Researcher: The starting design is a nanobody, numbered sequentially along its chain: DVQLVESGGGLVQPGGSLRLSCAASESIPPFYSDAWYRQGPGEQRELVAVIRFNGRETYADSVKGRFTISRDNAKNMVYLLMSNLRPEDTAVYYCNRGADTPWGQGTQVTVSS

Its target is a DUF6894 domain-containing protein from Bradyrhizobium: MPRFFFDFTSGRTIESDNIGTEFPSLEEAYLDACRSALEMSFEKLRVRCDPNLDSVEILDAERNSLMQVPFSDVLRPKPPRLPSAQDLCNQQSCSQLIESCNQQLVRGRHLKAEIGEELRKMRTTSSAIGANLERLTRSAR

In silico complex, binder last:
């Protein structure tokens, strides 16, 4: 099985993957990177950090860049588009991998919705903490 | 530089269990990959288990279902829980991050009756 490497970028920081992971194909590695981006975004939002500035790069064993996976692209729903003539011609060659990717993206969408709900809870809690601190500060005067 | 120190090895009977520990001298970045390797007598070092940057685990086929890798970033520790040990698991075990990180001394695991 081919080995793929997943470099993580956050702002100016790059964390290189020097061990790698075997996947049957680039499509399976991409699906894994998409899942990773969603899971890591959830953890960032829990600590009130912005995951939209992060990305994962998929590389081969020779360190050639194969794909970029920006977290913003994974977190944003894509608008629907009409298939081009070339897309229709290519569709049969990728149908099994597309179905596997779609199943994993459904799981990713559920995780993204959970992140949004946690963010709403965080905003509510932050507002409540701010109001309590303001009240306590007024009382101490 | 990060220093990685292995411990927890020993002599154990077939079917036994051990937990290996890997202590890092500095804080582990939250999205870093860590691995356990092993080297038997006269053999090349082989990859045994990986805990990936995203927290997921992969294993060599020879140890699937018997070994479990885990990580505690707060303690700067990586672990390898080995169960149902076999004589062929006898080796020096090393933790490493790959990126030209120096190999430690390792910890000897001997499985014999």
């Amino acid at each position: 099985m081919p080995r793929f490497f997943f470099d993580f970028t956050s702002g100016r920081t790059i964390e290189s993957d020097n061990i790698g992971t075997e996947f049957p194909s680039l499509e399976e590695a991409y699906l894994d990177a998409c899942r990773s981006a969603l899971e890591m975004s959830f953890e960032k939002l829990r600590v009130r950090c912005d995951p939209n500035l992060d990305s994962v790069e998929i590389l081969d064993a020779e360190r050639n860049s194969l794909m970029q996976v920006p977290f913003s692209d994974v977190l944003r729903p894509k608008p629907p588009r009409l298939p081009s003539a070339q897309d229709l011609c290519n569709q049969q060659s990728c149908s099994q991998l597309i179905e596997s990717c779609n199943q994993q993206l459904v799981r990713g969408r559920h995780l993204k919705a959970e992140i949004g709900e946690e963010l709403r809870k965080m905003r509510t809690t932050s507002s409540a903490i701010g109001a309590n601190l303001e009240r306590l500060t007024r009382s101490a005067r | 530089d990060v220093q990685l120190v292995e411990s927890g090895g020993g002599l154990v009977q077939p079917g036994g269990s051990l937990r290996l520990s890997c202590a890092a001298s500095e804080s582990i970045p939250p999205f870093y990959s860590d691995a356990w390797y092993r080297q038997g007598p006269g053999e090349q070092r082989e990859l045994v288990a990986v805990i990936r940057f995203n927290g997921r685990e992969t294993y060599a086929d020879s140890v699937k279902g018997r070994f479990t890798i885990s990580r505690d970033n707060a303690k700067n520790m990586v672990y390898l829980l080995m169960s149902n040990l076999r004589p062929e698991d006898t080796a020096v075990y090393y933790c490493n991050r790959g990126a030209d990180t120096p190999w430690g001394q390792g910890t000897q695991v001997t499985v014999s009756s």

How does the nanobody sit?

Modeller: It has no reliable placement on the target. All the structures and changes in binding we discuss come from computation, not measurement.

Researcher: Take the replacement Phe31→Leu, in the binder's CDR1, where there are no dependable contacts to go on.

Modeller: That design is inferior by the score. It also lacks a settled position, so contacts cannot explain the difference. The starting design remains the incumbent.

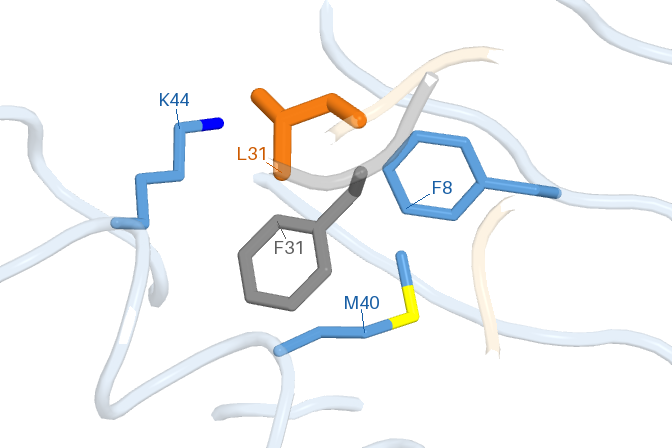
Phe31→Leu, with the old binder laid onto the new pose, shows the old side chain in gray, the new in orange and target Phe8, Met40 and Lys44 in blue. The close-ups each come from a single predicted structure, whose polar contacts are dashed; some don't hold up in repeat predictions, and the text doesn't count them.

Researcher: What about Arg52→Thr in CDR2, where the arginine's partners are also unknown?

Modeller: It is predicted to weaken binding. The placement is still uncertain and offers no structural reason, so Arg52 stays.

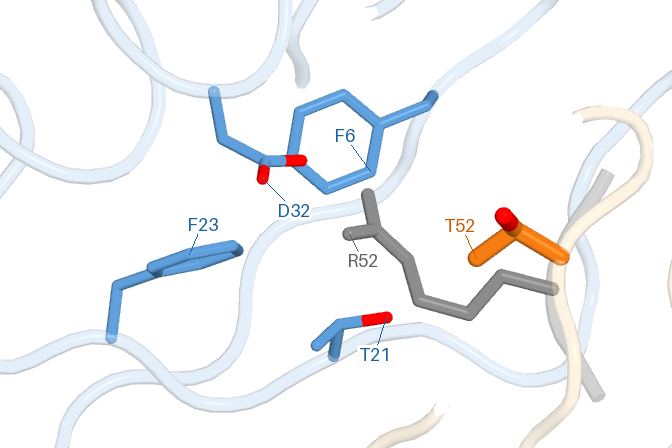
Arg52→Thr is shown with target Phe6, Thr21, Phe23 and Asp32.

Researcher: And Ser33→His in CDR1? The serine has no established contacts either.

Modeller: This design is far superior by the score and becomes the incumbent. The nanobody now has a credible pose, with His33 against Asp17 and Ile19 in a target loop. The ring probably supplies a contact surface that serine is too small to offer.

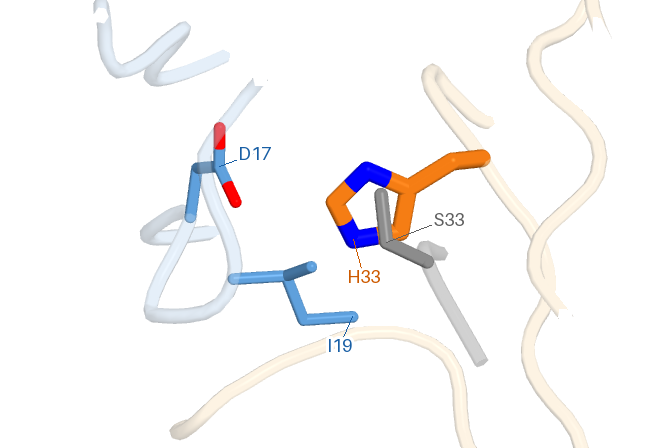
Ser33→His is shown with target Asp17 and Ile19.

Researcher: Its neighbour Tyr32 lies against the target's Phe6, Phe8, Ser36, Met40 and Val56. What does Tyr32→Trp do?

Modeller: Predicted binding weakens. Tryptophan keeps those partners, reaches target Ala33 and makes a backbone hydrogen bond to target Glu15, but binder Asn54 loses its bond to the backbone of target Asp32. Fitting a larger ring into this mostly hydrophobic patch between strands and helix may disturb CDR2.

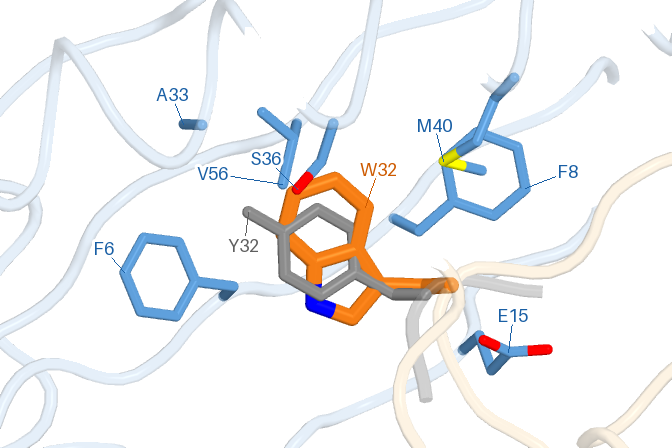
Tyr32→Trp is shown with target Phe6, Phe8, Glu15, Ala33, Ser36, Met40 and Val56.

Researcher: How does Tyr32→His fare, starting from the same tyrosine contacts?

Modeller: It is far inferior by the score, and the pose is no longer trustworthy. Histidine is more polar and probably a poor match for the target's phenylalanines and methionine. The incumbent keeps Tyr32.

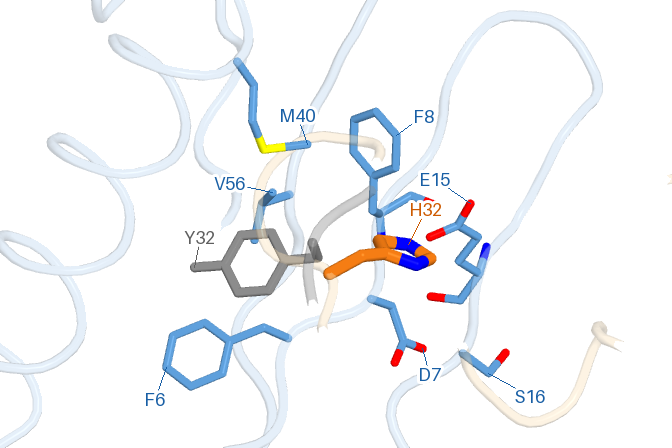
Tyr32→His, with the variant laid onto the earlier design's pose, is shown with target Phe6, Asp7, Phe8, Glu15, Ser16, Met40 and Val56.

Researcher: Binder Phe31 only grazes the target's Glu15 and Met40. What happens with Phe31→Arg?

Modeller: The replacement is predicted to weaken binding. Arginine forms a salt bridge with Glu15, but the nanobody shifts. His33 gains hydrogen bonds and binder Thr58 meets target Ile19, while His33 leaves Ile19, binder Ala99 leaves target Asn18, and Asn54 loses its bond to the target backbone. The charge pair apparently does not repay the rearrangement.

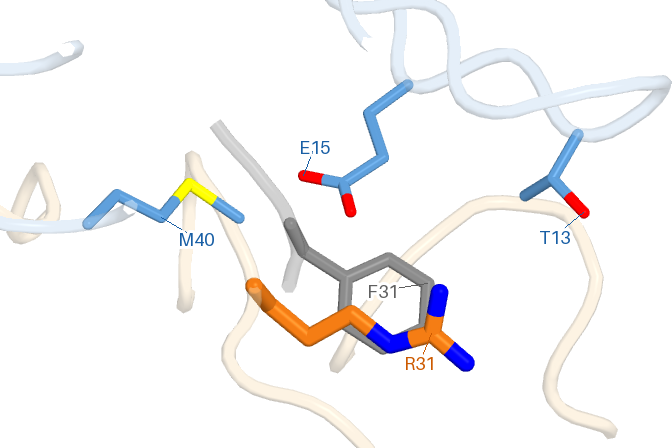
Phe31→Arg is shown with target Thr13, Glu15 and Met40.

Researcher: In CDR2, Arg56 rests on target Phe23 and forms a salt bridge with target Asp32. What about Arg56→Lys?

Modeller: By the score it is far inferior, and the nanobody loses its defined placement. Positive charge alone seems insufficient. Arginine ends in a flat group that can lie against an aromatic ring, which lysine lacks.

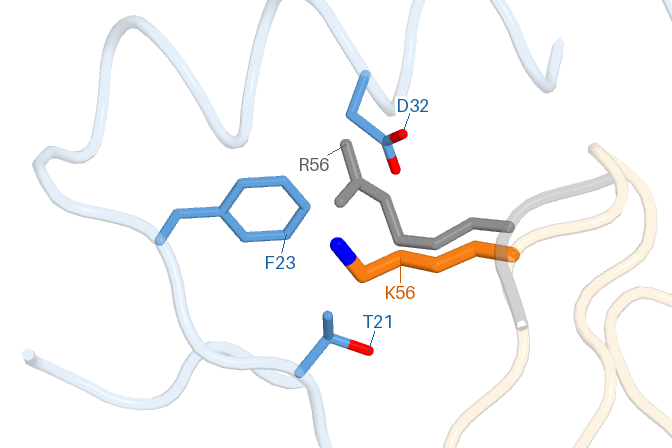
Arg56→Lys is shown with target Thr21, Phe23 and Asp32.

Researcher: Binder Asn54 meets the target helix, hydrogen bonding to Asp32, its backbone and Ser36, and touching Arg35. What does Asn54→Ser give?

Modeller: A design that is superior by the score, and a new incumbent carrying His33 and Ser54. Serine still bonds to Asp32, touches Arg35 and Ser36, and bonds to Ser36 through its own backbone. Binder Arg52 gains packing on target Thr21, and binder Phe53 on Ser36. The shorter polar side chain may let CDR2 settle closer.

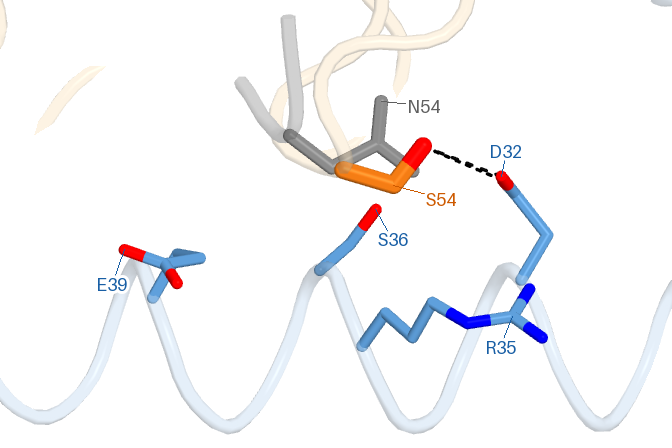
Asn54→Ser is shown with target Asp32, Arg35, Ser36 and Glu39.

Researcher: Arg52 now touches the target's Phe6, hydrogen bonds to its Thr21 and pairs with its Asp32. How about Arg52→Gln?

Modeller: Binding is predicted to weaken. Glutamine holds on to Thr21 but loses Phe6 and the salt bridge, and new contacts from binder Tyr32 and Arg97 to target Glu15 do not compensate. The position probably needs arginine's reach and charge, which threonine also lacks.

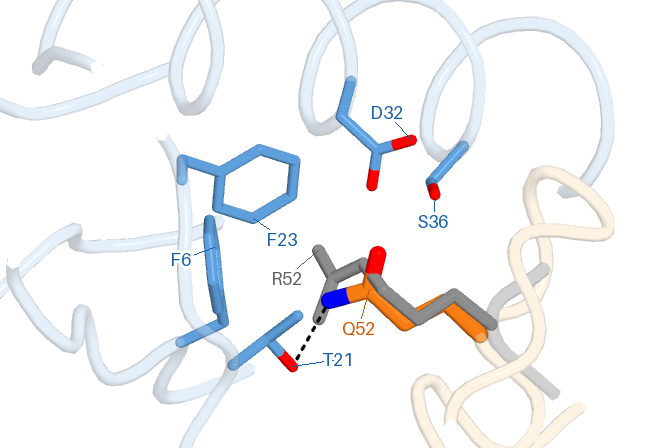
Arg52→Gln is shown with target Phe6, Thr21, Phe23, Asp32 and Ser36.

Researcher: In this incumbent, binder Tyr32 contacts target Phe6 and Asp17. What comes of Tyr32→Pro?

Modeller: It is predicted to strengthen binding greatly, so Pro32 joins His33 and Ser54 in the incumbent. Proline nestles against the target's Phe6, Phe8 and Met40. Binder Pro30 also reaches Met40, and Phe31 gains target Ser16 and Asp17, though Arg52 gives up its hydrogen bond to Thr21. A compact, nonpolar ring that restricts the backbone may shape CDR1 so that its neighbours fit too.

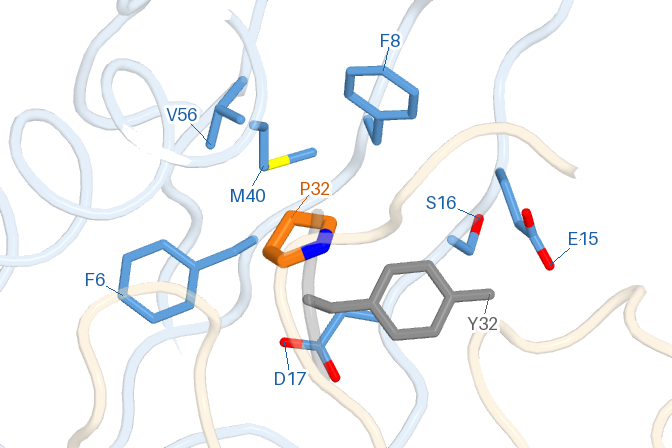
Tyr32→Pro is shown with target Phe6, Phe8, Glu15, Ser16, Asp17, Met40 and Val56.

Researcher: Ser54 bonds to the target's Asp32 and Ser36 and touches its Arg35. What about Ser54→Tyr?

Modeller: That design is far inferior by the score. Tyrosine lies against target Arg35 and Glu39, and the hydrogen bonds are gone. The ring is probably too bulky for a spot so close to the helix, so serine stays.

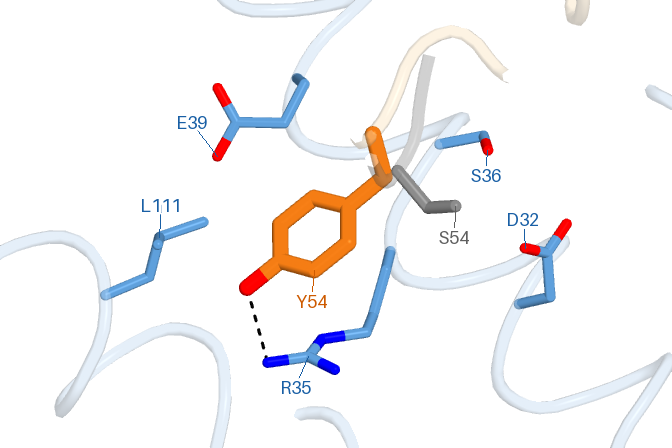
Ser54→Tyr is shown with target Asp32, Arg35, Ser36, Glu39 and Leu111.

Researcher: Phe31 now sits against target Phe8, Glu15, Ser16 and Asp17. How does Phe31→Met compare?

Modeller: Weaker binding is predicted. Methionine retains only Phe8 and Glu15. Binder Pro32 comes off target Phe6, Ala99 comes off Ser16, and binder Asp100 ends up near the like-charged Glu15. A flexible chain may support the surrounding loops less well than the flat ring.

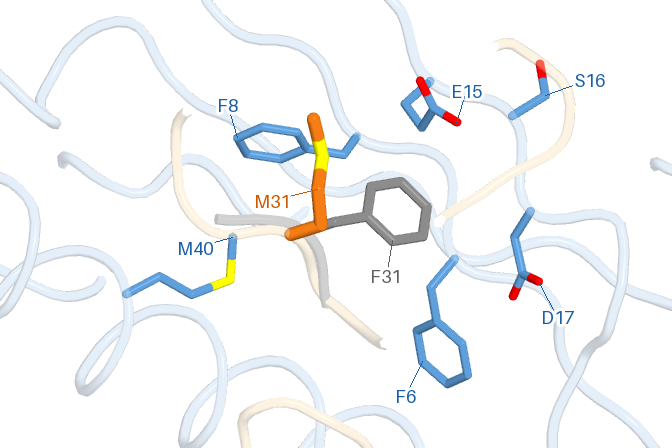
Phe31→Met is shown with target Phe6, Phe8, Glu15, Ser16, Asp17 and Met40.

Researcher: Arg56 still rests on target Phe23, and now hydrogen bonds to the backbone of target Glu22. What does Arg56→Tyr do?

Modeller: The two designs are about level by the score, and the incumbent stands. Tyrosine lies on target Thr21 and Phe23; Arg52 also reaches Phe23, while Pro32 loses Phe6. Together with the lysine result, this suggests that a flat group matters more here than charge, although lysine was judged in an earlier incumbent.

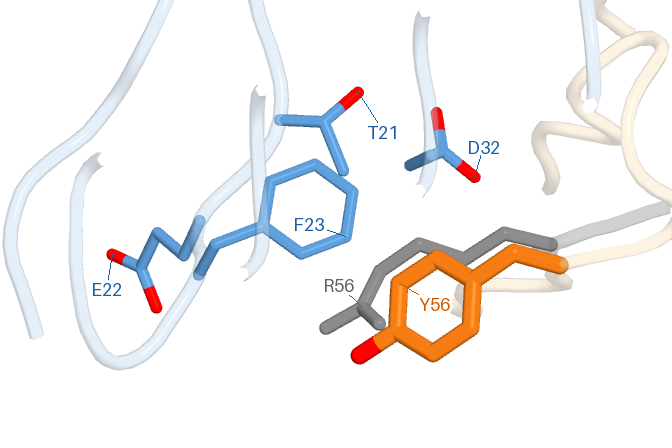
Arg56→Tyr is shown with target Thr21, Glu22, Phe23 and Asp32.

Researcher: And Pro32→Arg, where the proline contacts the target's Phe6, Phe8 and Met40?

Modeller: It is predicted to weaken binding sharply. Arginine leaves that patch for a salt bridge with target Glu15. Phe31 gains Met40 but loses Ser16 and Asp17, and binder Gly98 loses its backbone bond to Glu15. The likely cost is giving up both proline's hydrophobic fit and its hold on the loop's shape.

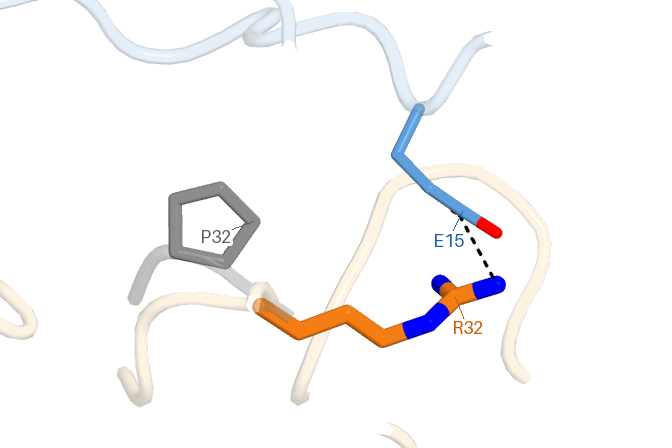
Pro32→Arg, with the old binder laid onto the new pose, is shown with target Glu15.

Researcher: What about Phe31→Trp, again replacing the ring that meets target Phe8 and Glu15 through Asp17?

Modeller: The score makes it far inferior. Tryptophan moves in against the target's Phe8, Ser36, Met40 and Val56 and bonds to the backbone of its Phe6. Pro32 loses Phe8 and Met40, and Gly98 loses its bond to Glu15. The larger ring seems to compete for proline's place.

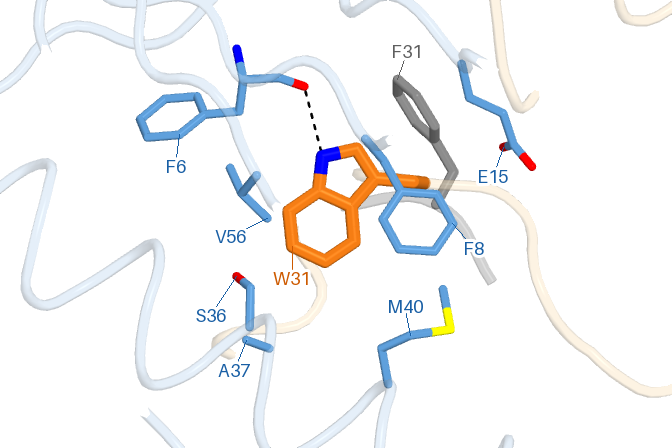
Phe31→Trp is shown with target Phe6, Phe8, Glu15, Ser36, Ala37, Met40 and Val56.

Researcher: Binder Phe53 lies along the target helix at Ser36, Glu39, Met40 and Glu43. How does Phe53→Tyr fare?

Modeller: Predicted binding is essentially unchanged. Tyrosine touches the same residues, so the ring probably does the work and the hydroxyl adds little. The incumbent keeps Phe53.

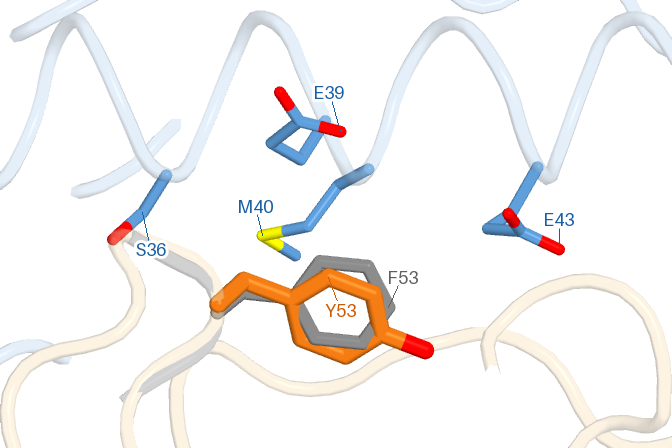
Phe53→Tyr is shown with target Ser36, Glu39, Met40 and Glu43.

Researcher: Which design is best overall?

Modeller: Tyr32→Pro + Ser33→His + Asn54→Ser, which is far superior to the start by the score and has a confidently modelled interface. Its sequence is: DVQLVESGGGLVQPGGSLRLSCAASESIPPFPHDAWYRQGPGEQRELVAVIRFSGRETYADSVKGRFTISRDNAKNMVYLLMSNLRPEDTAVYYCNRGADTPWGQGTQVTVSS

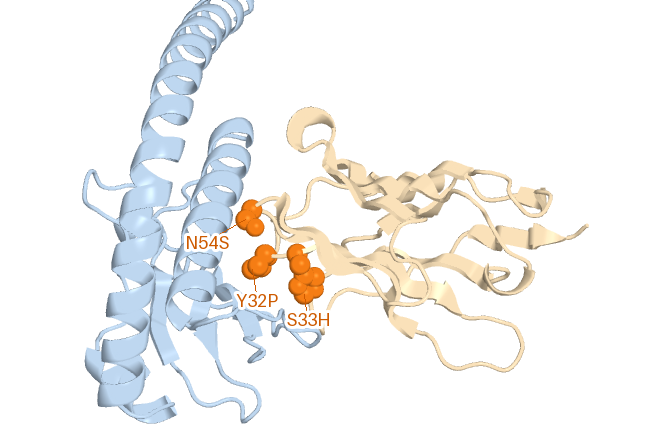
The whole final complex is shown with the target in pale blue, the binder in pale orange and the side chains that differ from the start as orange spheres.

Researcher: What does this target want from a binder?

Modeller: The predictions favor a compact, nonpolar residue on the target's Phe6, Phe8 and Met40, supplied by binder Pro32. Beside it, they favor phenylalanine at binder position 31 and histidine at 33, covering the target stretch from Glu15 to Ile19. The binder's Leu47 and Val50 also meet Ile19, and CDR3 hydrogen bonds to Glu15 and Ser16, though no replacement probes those residues.

In CDR2, they favor arginine at 52 to pair with target Asp32, phenylalanine or tyrosine at 53 along the helix, a small hydrogen-bonding side chain at 54, and a flat group, arginine or tyrosine, at 56 against target Phe23.

They argue against tryptophan at 31 or 32, leucine or methionine at 31, histidine at 32, shorter neutral residues at 52, bulk at 54 and lysine at 56. They also discourage reaching for target Glu15 with arginine at 31 or 32, since the modelled salt bridge comes at the expense of the surrounding fit.